# Mutating a helical minibinder against a DUF2059 protein

The starting design is a 93-residue minibinder that lays its second and third helices against a DUF2059 domain-containing protein from the Chryseobacterium group.

Target sequence: MKKIFLVSAFLVSALSFAQTKEQKVEKLMEVMGMTKNVELMFTQMMDRYAETNPTVPTIFWTKIREKINYNDLLEKMVGIYSKYYTSEDIDQLINFYKTPVGQKSMNILPQIMQESMTAGEEWGLKTAEKVIADLEKEGYFQDPPMESEE

Starting binder: SDEDDERIEELKEIARAVADERAEEAREEGADEILVEALYFGGDILEDVFDALRDEILEAGRTDEEIRETIRRFLDLLYDFVSEELSYLSFEL

Co-folded model of the target and the binder:
């Protein structure tokens, strides 16, 4: 009883300590929805590349999507994130992203970024127009363009 | 045909060469090793893609330079994707 029971208890205890930081990062990526959405995120970026590189045939991009092993990519990313965060950092991040607001932040980030980019473009255009108009009033350009009589 | 098989193998060799050269450029520029590894992995993906698209590639009759351009655009995509994913969590945090 005693030796075999003690060895079994030791093995169970040792297995309980086997969770690695990398396993925690894998859990974090799952909670953030990255493991189920990596293919979608890659496809979205690929679509942007296809729009800016029309000489590349569409069927090429389609076949690339089918051939990528996303598990290998995720494993490499897990290694990088494990390098920069402590095990305790990962635990806290997991707990945050399990909350409703944590999940919401991941879901709405693309929309917030798009709207922020649009607002920044509008602000940039209006700011440039104001600067150009002010410089024209100060005489820093040639004669002003003729204005419409309207 | 033997000519068709030789052409596909030639294109796979081009893909390997371009991917390896791009990976070493990234290393010399100080890129993180995971990005360098992703570019080498891109060569493996391209070899599989060229096998899968054999008939489409042969029918299109593209030149070596057109193929190199396609390879470069994919490697840029892969590099940018991995780089963005490495940054993604930091932006949220």
């Amino acid at each position: 009883m005693k030796k075999i029971f003690l060895v079994s208890a030791f093995l169970v205890s040792a297995l309980s300590f086997a969770q690695t930081k990398e396993q925690k990062v894998e859990k974090l990526m799952e909670v953030m929805g990255m493991t189920k959405n990596v293919e979608l995120m890659f496809t979205q970026m690929m679509d942007r590349y296809a729009e800016t590189n029309p000489t590349v045939p569409t069927i090429f991009w389609t076949k690339i999507r089918e051939k990528i092993n996303y598990n290998d990519l995720l494993e490499k990313m897990v290694g990088i994130y494990s390098k920069y965060y402590t095990s305790e950092d990962i635990d806290q991040l997991i707990n945050f992203y399990k909350t409703p607001v944590g999940q919401k932040s991941m879901n709405i980030l693309p929309q917030i970024m798009q709207e922020s980019m649009t607002a920044g473009e509008e602000w940039g255009l209006k700011t440039a127009e104001k600067v150009i108009a002010d410089l024209e009033k100060e005489g820093y350009f040639q004669d002003p363009p003729m204005e419409s009589e309207e | 045909s033997d000519e068709d098989d030789e052409r596909i193998e030639e294109l796979k060799e081009i893909a390997r060469a371009v991917a390896d050269e791009r990976a070493e450029e990234a290393r010399e520029e100080g890129a993180d090793e995971i990005l360098v590894e992703a570019l080498y992995f891109g060569g493996d993906i391209l070899e599989d893609v060229f096998d899968a698209l054999r008939d489409e590639i042969l029918e299109a009759g593209r030149t070596d330079e057109e193929i190199r351009e396609t390879i470069r655009r994919f490697l840029d995509l892969l590099y940018d994707f991995v780089s963005e994913e490495l940054s993604y969590l930091s932006f949220e945090l």

On helix 2, Val49 and Leu53 rest against target Phe60 and Lys63, while Glu37 forms a salt bridge with target Lys76. Helix 3 sets Leu77 and Phe81 into a target surface rich in methionines and aromatic rings. All structures and binding changes here are computed, with no confirming measurement. Each candidate is built on, and compared with, the best design so far, called the parent.

## Glu85→Phe

Binder Glu85, on helix 3, lies against target Met77. With phenylalanine there, the binder is predicted to grip the target more tightly than the parent does. The ring keeps that contact and adds target Met34, Val38 and Met41. A large nonpolar group probably suits this greasy patch better than a carboxylate, which is costly to remove from water. This candidate becomes the parent.

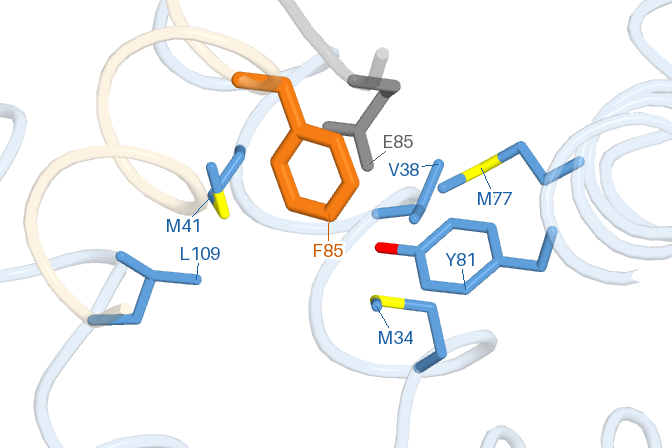
Glu85→Phe, with the old side chain gray, the new one orange, and target residues including Met34, Val38, Met41 and Met77 blue. Throughout, dashed lines are the polar contacts of just the one model drawn; the text goes by what most predictions agree on, which may be fewer bonds.

## Leu77→Glu + Tyr88→Phe

On helix 3, Leu77 nestles among target Phe42, Met45, Met46, Tyr49 and Trp61, while Tyr88 meets target Leu109 and Ile112. This variant is expected to lose a great deal of affinity and is dropped. It has no reliable modelled placement, so its contacts are unknown. Burying a charge at position 77 is the likely problem, although the pairing prevents firm blame.

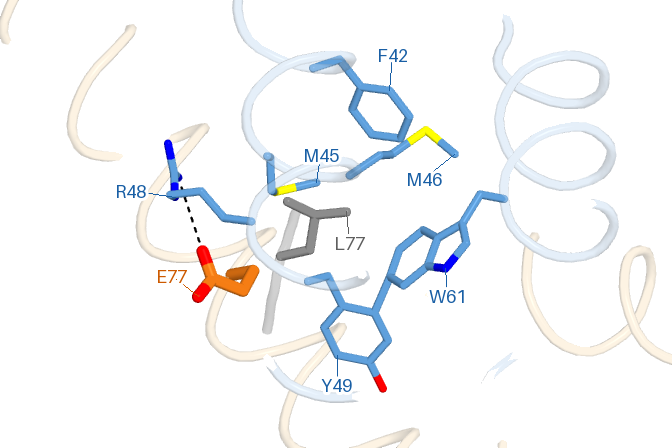
Leu77→Glu amid target Phe42, Met45, Met46, Tyr49 and Trp61.

## Phe81→Ile + Tyr88→Met

Binder Phe81 contacts target Val38, Met41, Phe42 and Met45, and Tyr88 leans on target Leu109 and Ile112. Here the mutations keep predicted binding steady, and the parent stays. The binder sits differently, with Ile81 against target Met46, Tyr49 and Trp61, and Met88 against target Met41. This broad nonpolar surface may accept more than one packing arrangement.

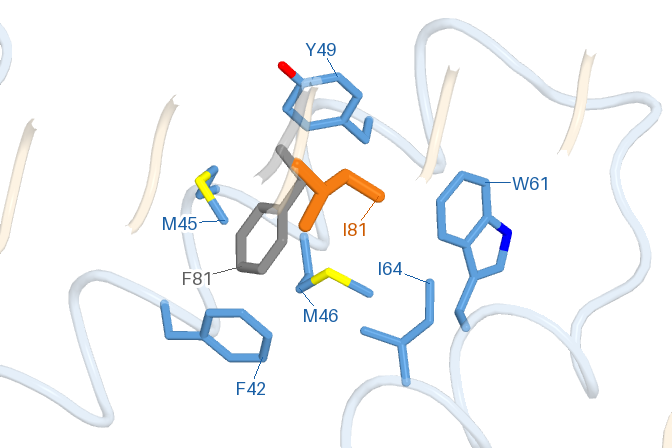
Phe81→Ile near target Met46, Tyr49 and Trp61, with the old binder overlaid on the new pose.

## Arg73→Gln

Arg73, on helix 3, touches target loop residues Asn53 and Val56. The glutamine variant's computed affinity is essentially maintained, so the parent is unchanged. Gln73 hydrogen-bonds to target Asn53 but leaves Val56, perhaps an even trade.

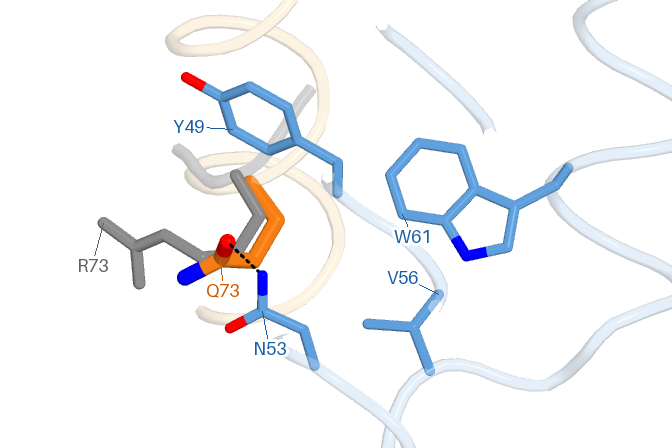
Arg73→Gln beside target Tyr49, Asn53, Val56 and Trp61.

## Leu89→Val

Leu89, late in helix 3, contacts target Met34 in the parent. Following the change to valine, the target is predicted to be bound about as well as before. Val89 meets target Tyr81 instead, and binder Phe85 loses target Val38. A smaller nonpolar residue seems adequate, but it is not adopted.

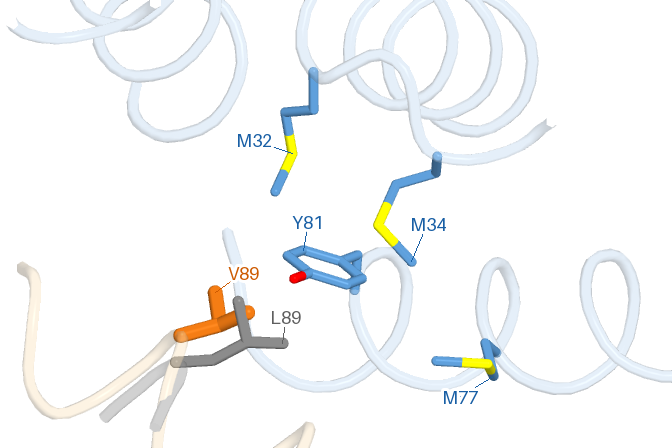
Leu89→Val among target Met32, Met34, Met77 and Tyr81.

## Arg73→Ala + Glu92→Ala

Binder Arg73 lies along target Asn53 and Val56, while Glu92, at the end of helix 3, only grazes target Tyr97 and Ser105. Once both become alanine, the modelled grip is tighter than the parent's, and both are carried forward.

Ala73 contacts target Asn53 and Trp61. Ala92 meets target Met106 and makes a backbone hydrogen bond to target Tyr97. Binder Phe74, Asp76 and Leu86 also pick up target Ile68, Tyr49 and Met77, respectively, though some contacts elsewhere fade. Trimming long, charged side chains may let the helix settle closer, but neither mutation can be credited alone.

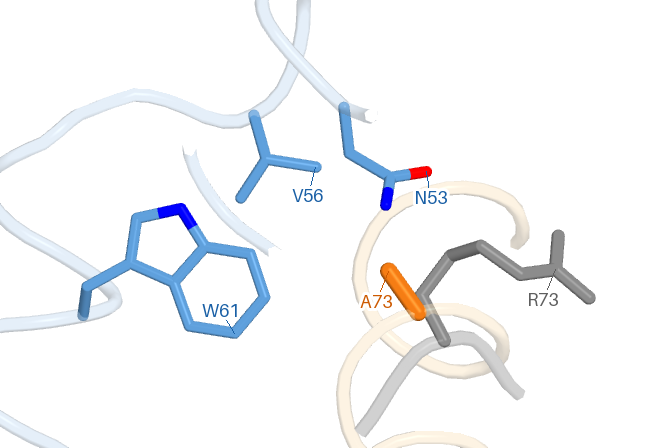
Arg73→Ala beside target Asn53, Val56 and Trp61.

## Leu53→Glu

Leu53, on helix 2, rests on target Ile59, Phe60 and Lys63. The glutamate variant is expected to keep roughly the parent's affinity and is set aside. The binder shifts, leaving Glu53 against target Pro57. That movement may spare the charge from burial, so the result does not show that the original site accepts an acid.

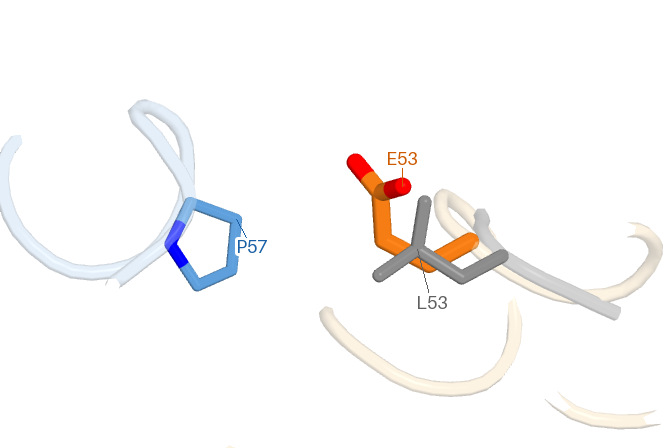
Leu53→Glu near target Pro57, with the old binder overlaid on the new pose.

## Arg62→Tyr

Arg62, in the loop between helices 2 and 3, touches target Pro57. Here tyrosine leaves computed binding about level, and the parent stands. The ring reaches target Pro57 and Phe60, but binder Val49 loses that same phenylalanine and binder Asp76 stops packing against target Tyr49. The gain and losses plausibly cancel.

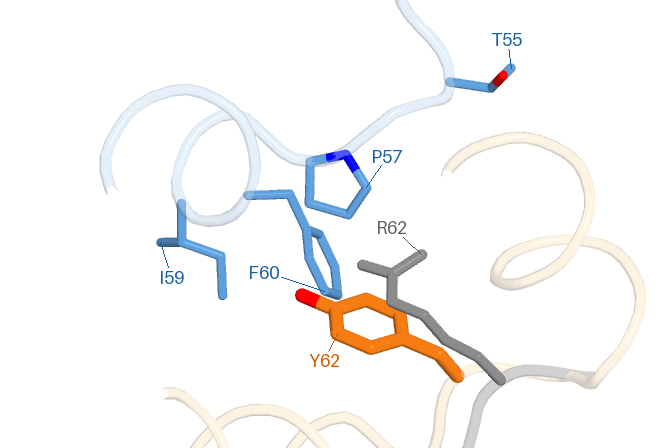
Arg62→Tyr near target Thr55, Pro57, Ile59 and Phe60.

## Tyr88→Gly

Binder Tyr88 now contacts target Met34, Met41, Leu109, Pro110 and Met113. With glycine, predicted affinity is roughly maintained, and the parent keeps its tyrosine. Gly88 merely brushes target Leu109 and Met113, while binder Asp80 and Leu93 gain packing against target Tyr49 and Tyr97, respectively. The contacts do not readily explain why removing the ring costs so little.

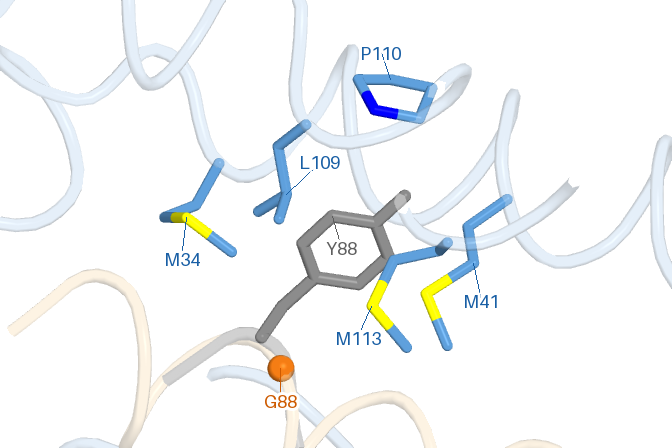
Tyr88→Gly among target Met34, Met41, Leu109, Pro110 and Met113.

## Phe41→Gln

Phe41, on helix 2, hardly reaches target Asp72. Following the swap to glutamine, the target is predicted to be bound better than by the parent. Gln41 only skims target Lys76, but binder Glu37 gains packing against that lysine, and binder Arg62 against target Phe60. A polar residue may suit this charged edge, though the benefit looks indirect. The mutation joins the parent.

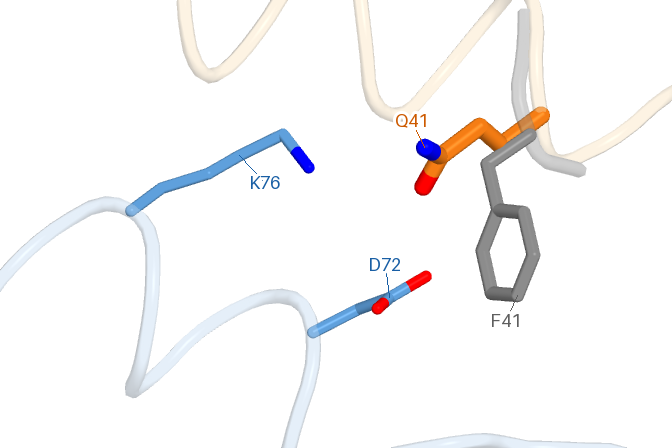
Phe41→Gln beside target Asp72 and Lys76.

## Tyr88→Arg + Leu93→Gln

In this parent, Tyr88 hydrogen-bonds to target Asn37 and lies among target Met34, Met41, Met106, Leu109, Pro110 and Met113. The binder's terminal Leu93 touches target Met32 and Tyr81. Once both mutations are made, the binder is expected to grip more loosely, so neither is kept.

Arg88 retains only target Met41, and Gln93 finds no stable partner. Binder Phe91 loses target Leu109 and Met113, and the salt bridge to target Lys76 disappears. Polar groups probably fit these nonpolar surroundings poorly, though either mutation could be responsible.

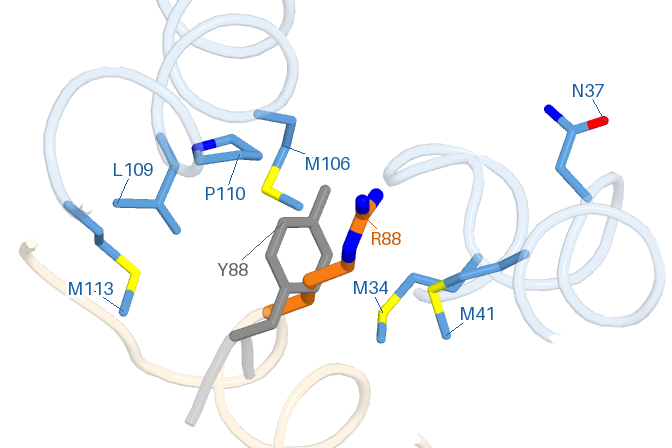
Tyr88→Arg with target residues including Asn37, Met41, Leu109 and Met113.

## Gln41→Asn + Leu89→Glu

Binder Gln41 sits just within reach of target Lys76, while Leu89 contacts target Met29, Met34, Met77 and Tyr81. The variant is predicted to keep about the parent's affinity and does not replace it. Asn41 grazes target Asp72. Glu89 loses target Met29, retains the others and hydrogen-bonds to target Tyr81, which may offset the cost of its charge.

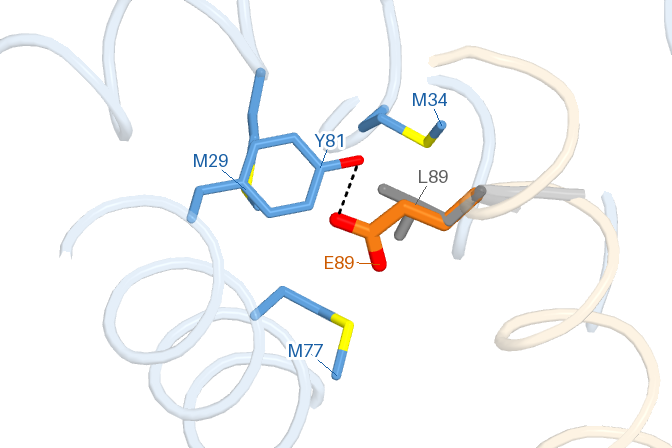
Leu89→Glu among target Met29, Met34, Met77 and Tyr81.

## Thr70→Ile + Leu93→Phe

Thr70, early in helix 3, meets target Val56 and Phe60, and binder Leu93 meets target Met32 and Tyr81. Here the mutations hold modelled binding steady, and the parent remains. Ile70 adds target Pro57 and Phe93 adds target Leu28 and Tyr85, but binder Phe81 and Leu89 lose target Met45 and Met29, respectively. The extra bulk seems to redistribute packing without improving it.

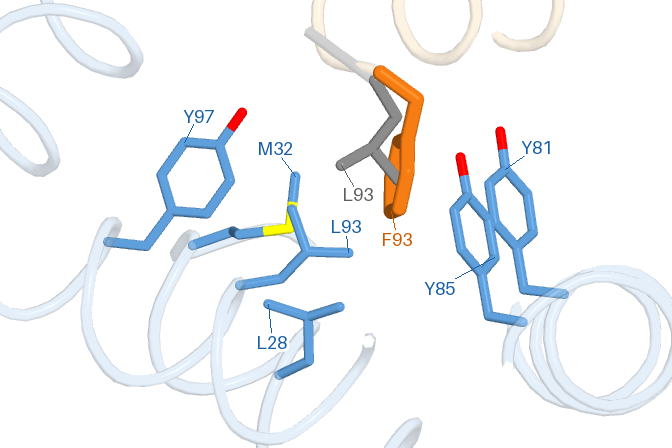
Binder Leu93→Phe near target Leu28, Met32, Tyr81 and Tyr85.

## Asp76→Ala

Asp76, on helix 3, rests against target Tyr49 and makes a backbone hydrogen bond to it. The alanine variant's computed affinity is about unchanged, and it is not carried forward. Ala76 preserves both interactions, suggesting that the carboxylate contributes little.

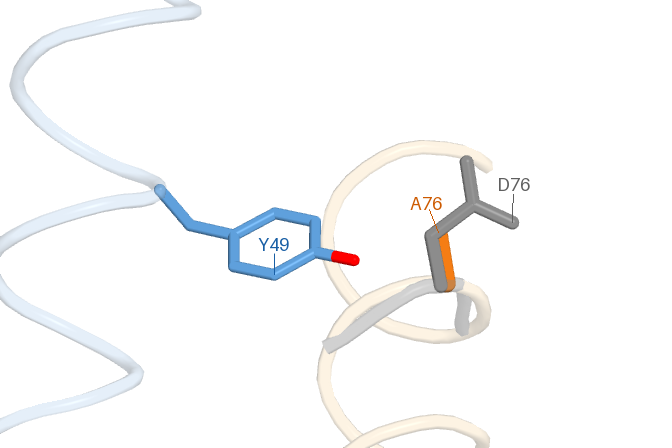
Asp76→Ala beside target Tyr49.

## Ile34→Met

Ile34, on helix 2, contacts target Met77 and Ile80. Following the change to methionine, the target is expected to be bound about as well as by the parent, which is retained. The longer side chain also reaches target Lys76, while binder Asp76 loses its backbone hydrogen bond to target Tyr49. Either nonpolar residue apparently serves here.

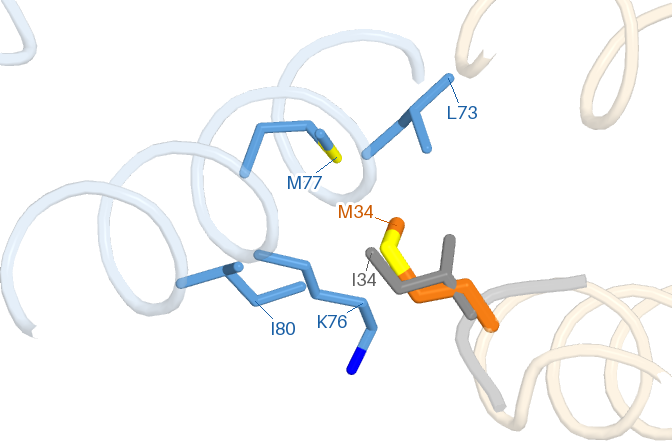
Binder Ile34→Met near target Leu73, Lys76, Met77 and Ile80.

## The best design and what the target wants

The best design carries Phe41→Gln + Arg73→Ala + Glu85→Phe + Glu92→Ala. It has a confidently modelled interface and is predicted to bind far better than the start.

Final binder: SDEDDERIEELKEIARAVADERAEEAREEGADEILVEALYQGGDILEDVFDALRDEILEAGRTDEEIRETIRAFLDLLYDFVSEFLSYLSFAL

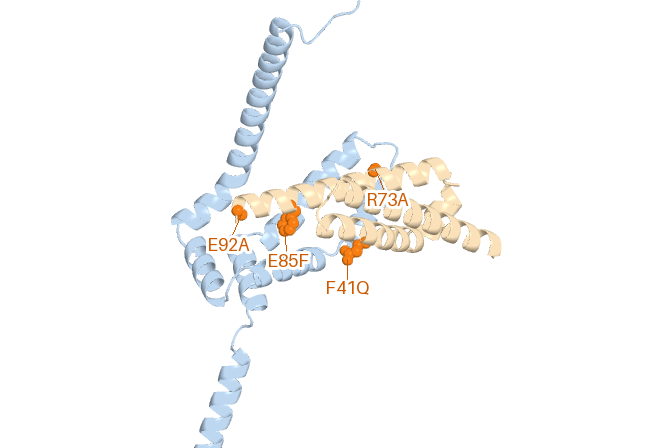
The whole final complex, with the target pale blue, the binder pale orange and side chains that differ from the start as orange spheres.

The predictions favor a nonpolar face on binder helix 3, with Leu77, Phe81 and Phe85 against the target's methionines and aromatic rings, flanked by the alanine pair at 73 and 92. Helix 2 supports it through nonpolar Ile34, Val49 and Leu53, the salt bridge from Glu37 to target Lys76, and polar glutamine at edge position 41.

Binder positions 76 and 89 appear tolerant, and position 88 can lose its ring despite its broad contacts. Added nonpolar bulk at 62, or at 70 and 93 together, brings no clear predicted gain. The main things to avoid appear to be a charge at 77 and the combination of arginine at 88 with glutamine at 93, although both warnings rest on paired mutations.